# Side-chain edits in a minibinder against an RNA-binding protein

Target, an RNA-binding protein or one domain of it: MLVKDETKYCWVEDEVAGEPQDSIKEAIEDYLEYNKDSFGACDSDRGYLGENDIVSVRIGHPYHYVPEVDGERVIWNVCDYDLDDEIAEWSDDYMKDVKKEHIDELSEELTKVFQAWEKRHRYENIGYVVLGTKIYRIADYV

Starting binder: EEEDYVVIYVDPDRGIVAPLLDRDSDADATLEYLAELAGDDHVVDNEAFLLRIIEEALEILREEQ

Co-folded model of the target and the binder:
Amino acid sequence: MLVKDETKYCWVEDEVAGEPQDSIKEAIEDYLEYNKDSFGACDSDRGYLGENDIVSVRIGHPYHYVPEVDGERVIWNVCDYDLDDEIAEWSDDYMKDVKKEHIDELSEELTKVFQAWEKRHRYENIGYVVLGTKIYRIADYV
Amino acid sequence: EEEDYVVIYVDPDRGIVAPLLDRDSDADATLEYLAELAGDDHVVDNEAFLLRIIEEALEILREEQ
């Protein structure tokens, strides 16, 4: 599930995004620093501040992937485990009438365990999606 | 005032890949475009997960109307 972080701001340009910043101003400062590095290979004095066409930048919020465990699919997996013929007969009525409320409870409990486990072992997804973007005038913040 | 958005996947080995999405984007076409931009077997190996992320991003975008 993608979860919005409303406390962070990312600039976006073409196929590149900045890392999450604490404010629009900081995201703009990060964007300007990124473009400053783009000028490092050209030793032209005239390509410097006098040719500044950077007027605005697109900024949005990062959305992070938060894993969820589907308790119904876990029940299915447990019930559909590789069983010999004897055990398969036992499973005919096993978990047949589980209430949705109890499936939802199982999903919540397993999700908490999974999230704690992946955090402890550093398996968390570090990717993010930038959404809710708007265009900001750089002059308004610097 | 129209908002555009970008789907960004952070690949530890290849850097950030950022296909542009809008409300009318198709999830499967976006995944294909992402693979073309990245030129990357990693997208093929993670197809189901990336498709899910793209679909959720499109749902969020369409609900913001």

All structures were computed, and each edit's effect was inferred from the modelled interface rather than measured.

## Step 1: Glu3Tyr/Tyr5Val/Ile16Arg/Pro19Ala

In the starting binder, Tyr5 on the first strand rested against target Leu131. Glu3 grazed target Arg58 and Thr133, Ile16 grazed target Tyr128, and Pro19 had no steady partner.

The edits were predicted to be beneficial, and this variant became the reference, the design on which further edits were built. Arg16 formed a salt bridge with target Glu19 and hydrogen bonds to Tyr128 and the Ala17 backbone, while Tyr3 and Val5 made only light contacts. The gain could not be assigned to any one edit.

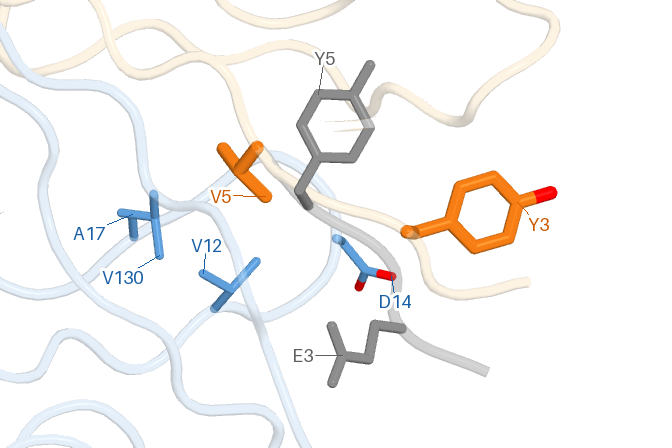
Tyr5Val and Glu3Tyr near target Val12, Asp14, Ala17 and Val130, with the old binder laid onto the new pose (old side chains gray, new ones orange, target residues blue). Each close-up shows one of several predicted models, with close polar atoms joined by dashes; the text goes by what most predictions agree on, which may be fewer bonds.

## Step 2: Asp4Leu/Ala18Arg/Ile53Val/Ala57His

On the binder's second helix, Ile53 lay against target Leu2 and Tyr65, and Ala57 brushed target Leu2, Val129 and Leu131. On the strands, Asp4 skimmed target residues 130–133 and Ala18 skimmed target Glu15.

The combination was predicted to be strongly deleterious and was discarded. No reliable pose emerged. Histidine may have crowded the nonpolar patch facing position 57, although the other edits could have contributed.

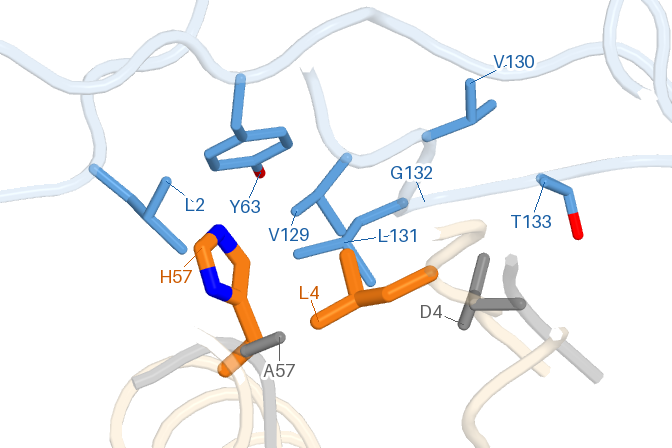
Asp4Leu and Ala57His, laid onto the reference pose, near target Leu2, Tyr63 and Val129 through Thr133.

## Step 3: Phe49Leu/Ala57Pro

Binder Phe49 leaned on target Tyr65 and Asn125, two helical turns from Ala57 and its light contacts. Replacing both was predicted to be highly deleterious, and the reference stood. The variant could not be placed with confidence. Proline lacks a backbone amide hydrogen and probably disturbed the helix, an effect inseparable here from the loss of the aromatic ring.

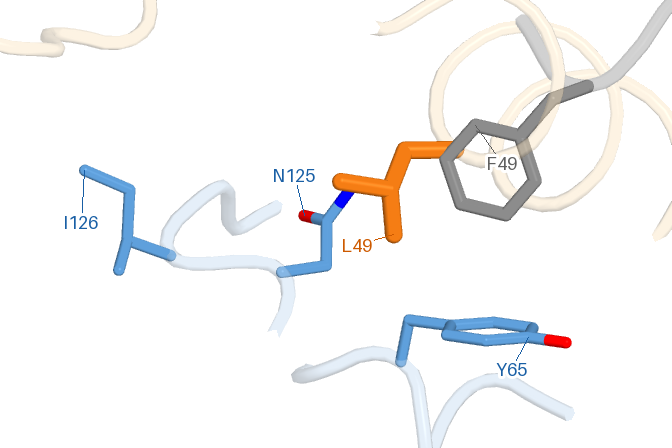
Phe49Leu, laid onto the reference pose, beside target Tyr65, Asn125 and Ile126.

## Step 4: Phe49Pro/Ile53Ala/Glu56Leu/Glu64Met

Binder Phe49 and Ile53 both met target Tyr65. Glu56 hydrogen-bonded to the backbone of target Leu2, and Glu64 to target Tyr63.

Predicted to be deleterious, this set was dropped. Leu56 settled against target Met1, Leu2 and Tyr65, but Pro49 and Ala53 scarcely reached the surface, and both glutamate hydrogen bonds vanished. The new packing apparently did not repay these losses.

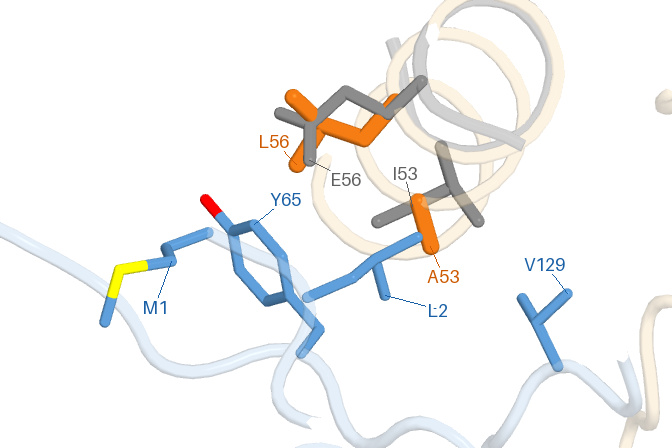
Glu56Leu and Ile53Ala with target Met1, Leu2, Tyr65 and Val129.

## Step 5: Val5Ile/Ala18Thr/Ile53Leu/Glu64Gln

Binder Val5 lightly touched target Val129 and Val130, as Ala18 did target Glu15. Ile53 sat against target Leu2 and Tyr65, and Glu64 bonded to target Tyr63.

The predicted effect was deleterious, so nothing was kept. Thr18 gained a hydrogen bond to the target Glu15 backbone, but Leu53 traded target Tyr65 for Val129, and Gln64 lost the bond to Tyr63. Looser contact with these two tyrosines is one possible explanation.

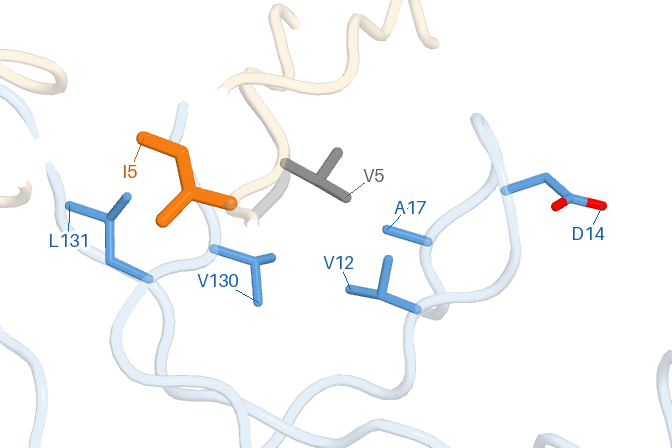
Val5Ile among target Val12, Asp14, Ala17, Val130 and Leu131.

## Step 6: Asp4Ala/Leu20Ser

Leu20, on the binder's second strand, lay against target Asp14, while Asp4 only skimmed target residues 130–133. This pair was predicted to be strongly deleterious and was set aside. With no trustworthy pose, the cause remained uncertain, though polar serine may have suited position 20 poorly.

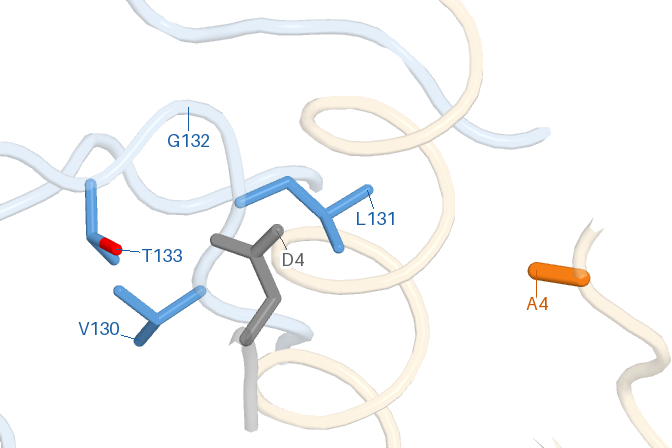
Asp4Ala, laid onto the reference pose, beside target Val130 through Thr133.

## Step 7: Asp4Thr/Val6Ile

Both first-strand residues made marginal contacts, Asp4 with target residues 130–133 and Val6 with target Tyr128 and Val129. The edits were predicted to be beneficial, and both entered the reference.

Thr4 hydrogen-bonded to the target Val130 backbone and rested on Leu131. Ile6 pressed against target Val129, and the intervening Val5 gained contacts with target Val12, Val16 and Ala17. Both new residues are β-branched and favor strands, and together they may have seated this one more closely.

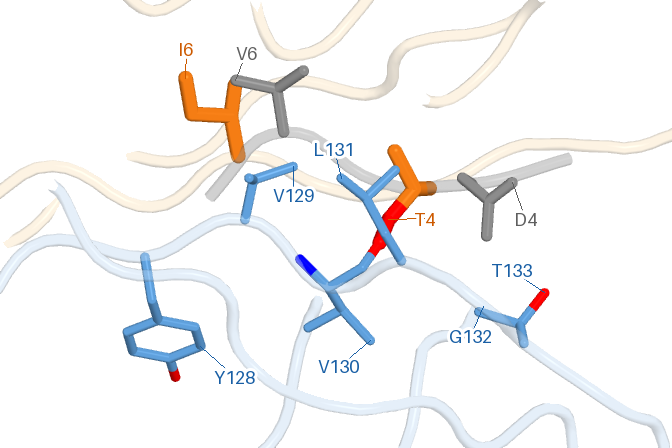
Asp4Thr and Val6Ile along target Tyr128 through Thr133.

## Step 8: Ile6Val/Leu20Met/Arg52Gln/Ile53Trp

Binder Ile6 contacted target Val129, and Leu20 contacted target Asp14 and Glu15. Ile53 leaned on target Tyr65, which Arg52 only grazed.

The variant was predicted to be deleterious and was not retained. Gln52 hydrogen-bonded to target Tyr65, Trp53 reached target Tyr65 and Gly127, and Met20 kept leucine's partners, but Val6 drew back from target Val129. Either that loss or tryptophan's bulk could have been responsible.

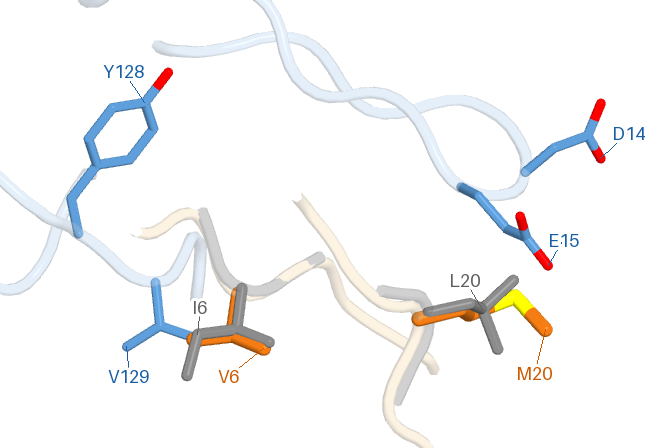
Ile6Val and Leu20Met with target Asp14, Glu15, Tyr128 and Val129.

## Step 9: Ile8Val/Tyr9Arg/Ile60Glu/Leu61Phe

Binder Tyr9 hydrogen-bonded to target Glu19 and covered Ile126 and Gly127, the latter also grazed by binder Ile8. Ile60 met target Leu2, Tyr63 and Leu131, sharing the last with binder Leu61.

The net effect was predicted to be neutral, leaving the reference unchanged. Arg9 formed a salt bridge with target Glu19 and bonded to the Ile126 backbone, whereas Glu60 and Phe61 met only target Leu131. Gains on the strand may have offset losses on the helix.

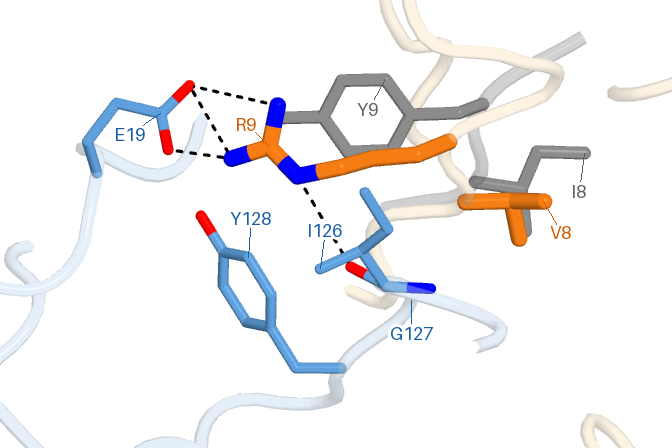
Tyr9Arg and Ile8Val near target Glu19, Ile126, Gly127 and Tyr128.

## Step 10: Arg52Glu/Ile53Met

Both binder residues faced target Tyr65, Ile53 closely and Arg52 loosely. Their replacement was predicted to be neutral and was not adopted. Glu52 and Met53 both lay against that tyrosine, and Met53 also reached target Gly127. Flexible, nonpolar methionine seemed an adequate substitute in this pairing.

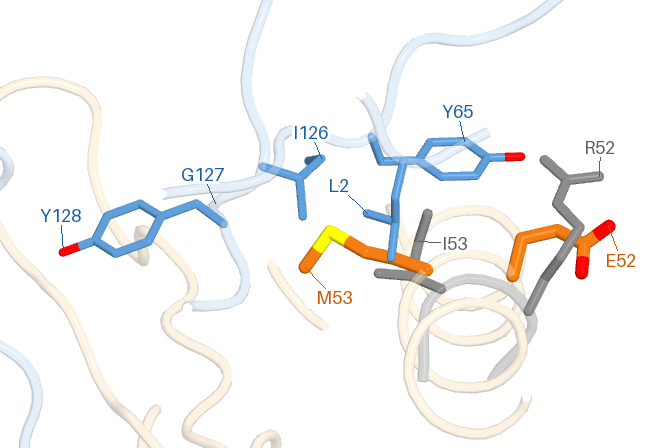
Ile53Met and Arg52Glu with target Leu2, Tyr65 and Gly127.

## Step 11: Thr4Gly

Binder Thr4 bonded to the backbone of target Val130 and rested on Leu131. Removing its side chain was predicted to be strongly beneficial, and Gly4 joined the reference.

Glycine itself only brushed those residues. Elsewhere, the binder's Glu1 backbone bonded to target Arg58 and Ile53 regained target Leu2, while Val5 lost target Glu15. Glycine's small size or backbone freedom may have let the rest of the binder settle better.

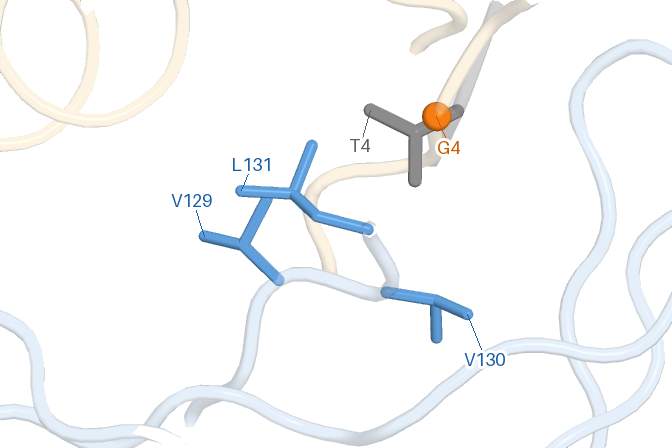
Thr4Gly beside target Val129, Val130 and Leu131.

## Step 12: Leu21Phe/Ala57Val

Binder Ala57 now sat against target Val129, which Leu21 touched faintly. Enlarging both was predicted to be severely deleterious, and neither edit was kept.

Val57 contacted target Val129 and Leu131, Phe21 had no steady partner, and hydrogen bonds to target Arg58, Asp14 and Glu19 disappeared. The added bulk may have pushed the binder out of its close fit.

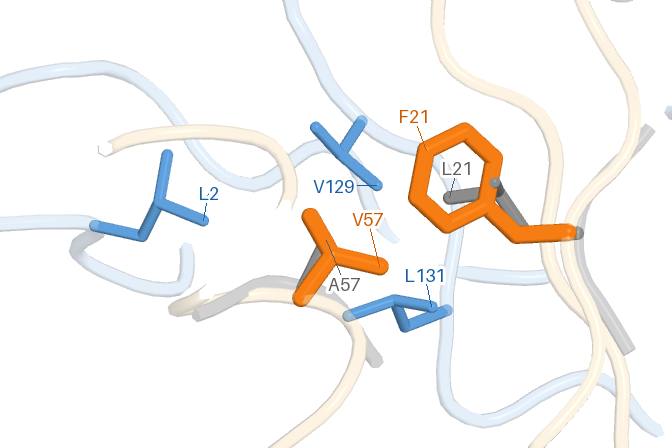
Ala57Val and Leu21Phe near target Leu2, Val129 and Leu131.

## Step 13: Arg16Thr

Binder Arg16 held a salt bridge to target Glu19 and hydrogen bonds to Tyr128 and the Ala17 backbone. The edit was predicted to be neutral, and the reference kept arginine.

Thr16 made no lasting contact, and binder Tyr9 also lost its bond to target Glu19. The contacts did not explain the outcome, although polar interactions often yield little net gain when water competes for them.

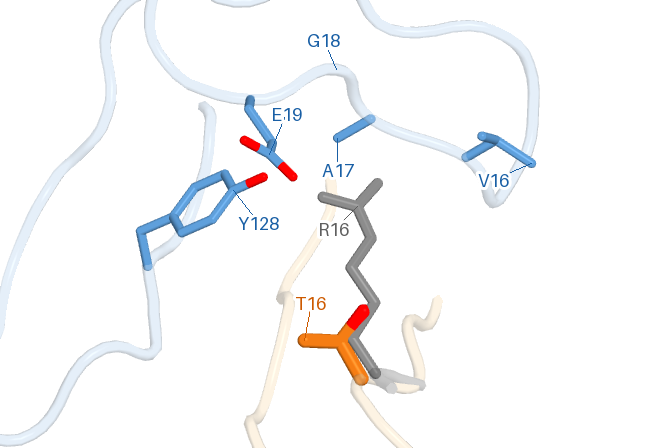
Arg16Thr with target Ala17, Glu19 and Tyr128.

## Step 14: Ile6Gln

Binder Ile6 supplied a nonpolar contact with target Val129. Glutamine here was predicted to be strongly deleterious, so isoleucine stayed.

The pose shifted. Gln6 met target Val12 and paired with the Val130 backbone, roles previously held by binder Val5, while Tyr3 lost target Val12 and its bond to Asp14. The strand may have slipped in register to avoid placing a polar amide against target Val129.

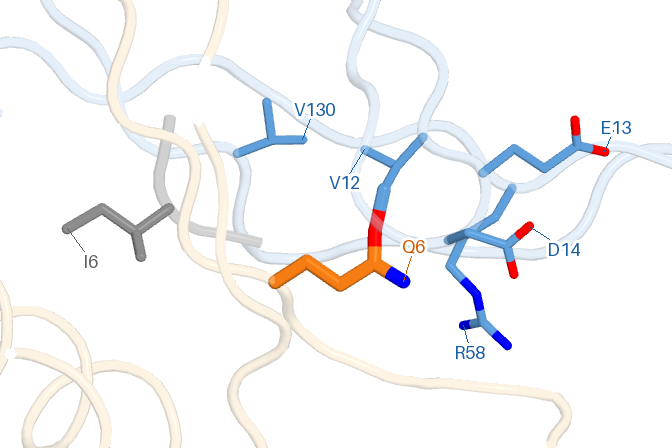
Ile6Gln near target Val12, Asp14, Arg58 and Val130, with the old binder laid onto the new pose.

## Step 15: Glu1Gly/Glu2Pro/Tyr3Phe/Leu20Ala

The binder's Glu1 backbone bonded to target Arg58, which Glu2 grazed. Tyr3 lay against target Val12, Asp14 and Arg58 and bonded to the Asp14 backbone, while Leu20 covered target Asp14 and Glu15.

Together the edits were predicted to be neutral and were not carried forward. The Glu1 and Tyr3 hydrogen bonds were lost, but Phe3 preserved the ring contacts and its backbone bonded to target Thr133. Ala20 still met target Glu15. The retained packing apparently sufficed.

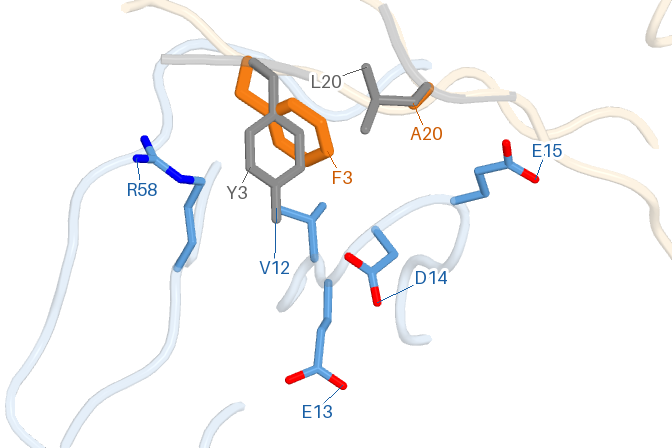
Tyr3Phe and Leu20Ala with target Val12, Asp14, Glu15 and Arg58.

## Step 16: Ala57Trp

The methyl group of binder Ala57 rested on target Val129. Tryptophan was predicted to be strongly deleterious and was rejected. Its ring reached target Leu2, Tyr128 and Val129, but hydrogen bonds to target Arg58, Glu19 and Gly132 were lost. It probably acted as a wedge where the helix needed to approach closely.

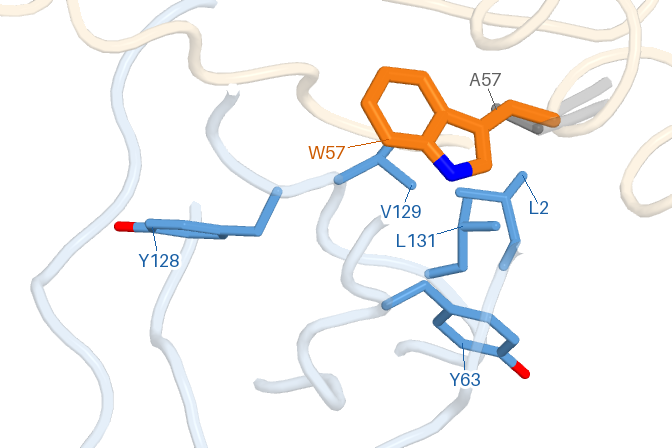
Ala57Trp among target Leu2, Tyr63, Tyr128, Val129 and Leu131.

## The final design

The best design was the reference from step 11, carrying Glu3Tyr/Asp4Gly/Tyr5Val/Val6Ile/Ile16Arg/Pro19Ala. Relative to the start, these edits were predicted to be strongly beneficial, and the interface was modelled with confidence.

Final binder: EEYGVIVIYVDPDRGRVAALLDRDSDADATLEYLAELAGDDHVVDNEAFLLRIIEEALEILREEQ

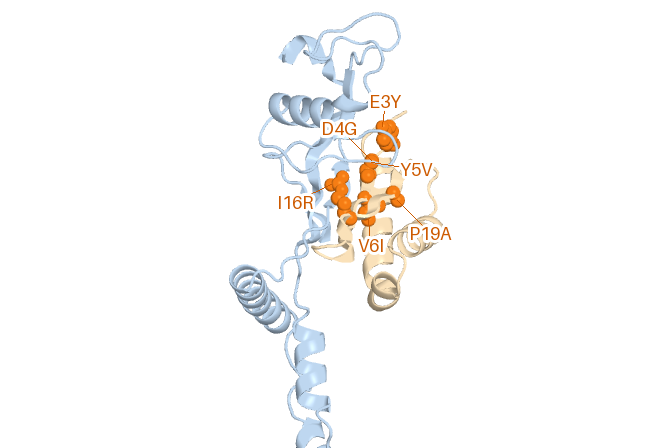
The final complex, with the target pale blue, the binder pale orange and side chains that differ from the start as orange spheres.

## What the target wants from a binder

The predictions favored a binder strand paired, through the backbones of Val5 and Val7, with target Val130 and Tyr128. Single edits supported glycine over threonine at binder position 4 and nonpolar isoleucine at position 6, facing target Val129. An aromatic ring at position 3, either tyrosine or phenylalanine, covered target Val12, Asp14 and Arg58.

Alongside, the binder's second helix laid hydrophobic Phe49, Ile53, Ile60 and Leu61 across target Leu2, Tyr63, Tyr65 and Leu131, with Glu56 bonding to the target Leu2 backbone. Small alanine was favored at position 57: every variant replacing it fared far worse, although only tryptophan was tested alone.

The predictions thus argued against bulk at 57, a polar residue at 6 and, less certainly, proline in this helix or serine at 20. Extra contacts alone were a poor guide, since those of binder Arg16 were dispensable and Thr4 was better replaced by a residue with no side chain.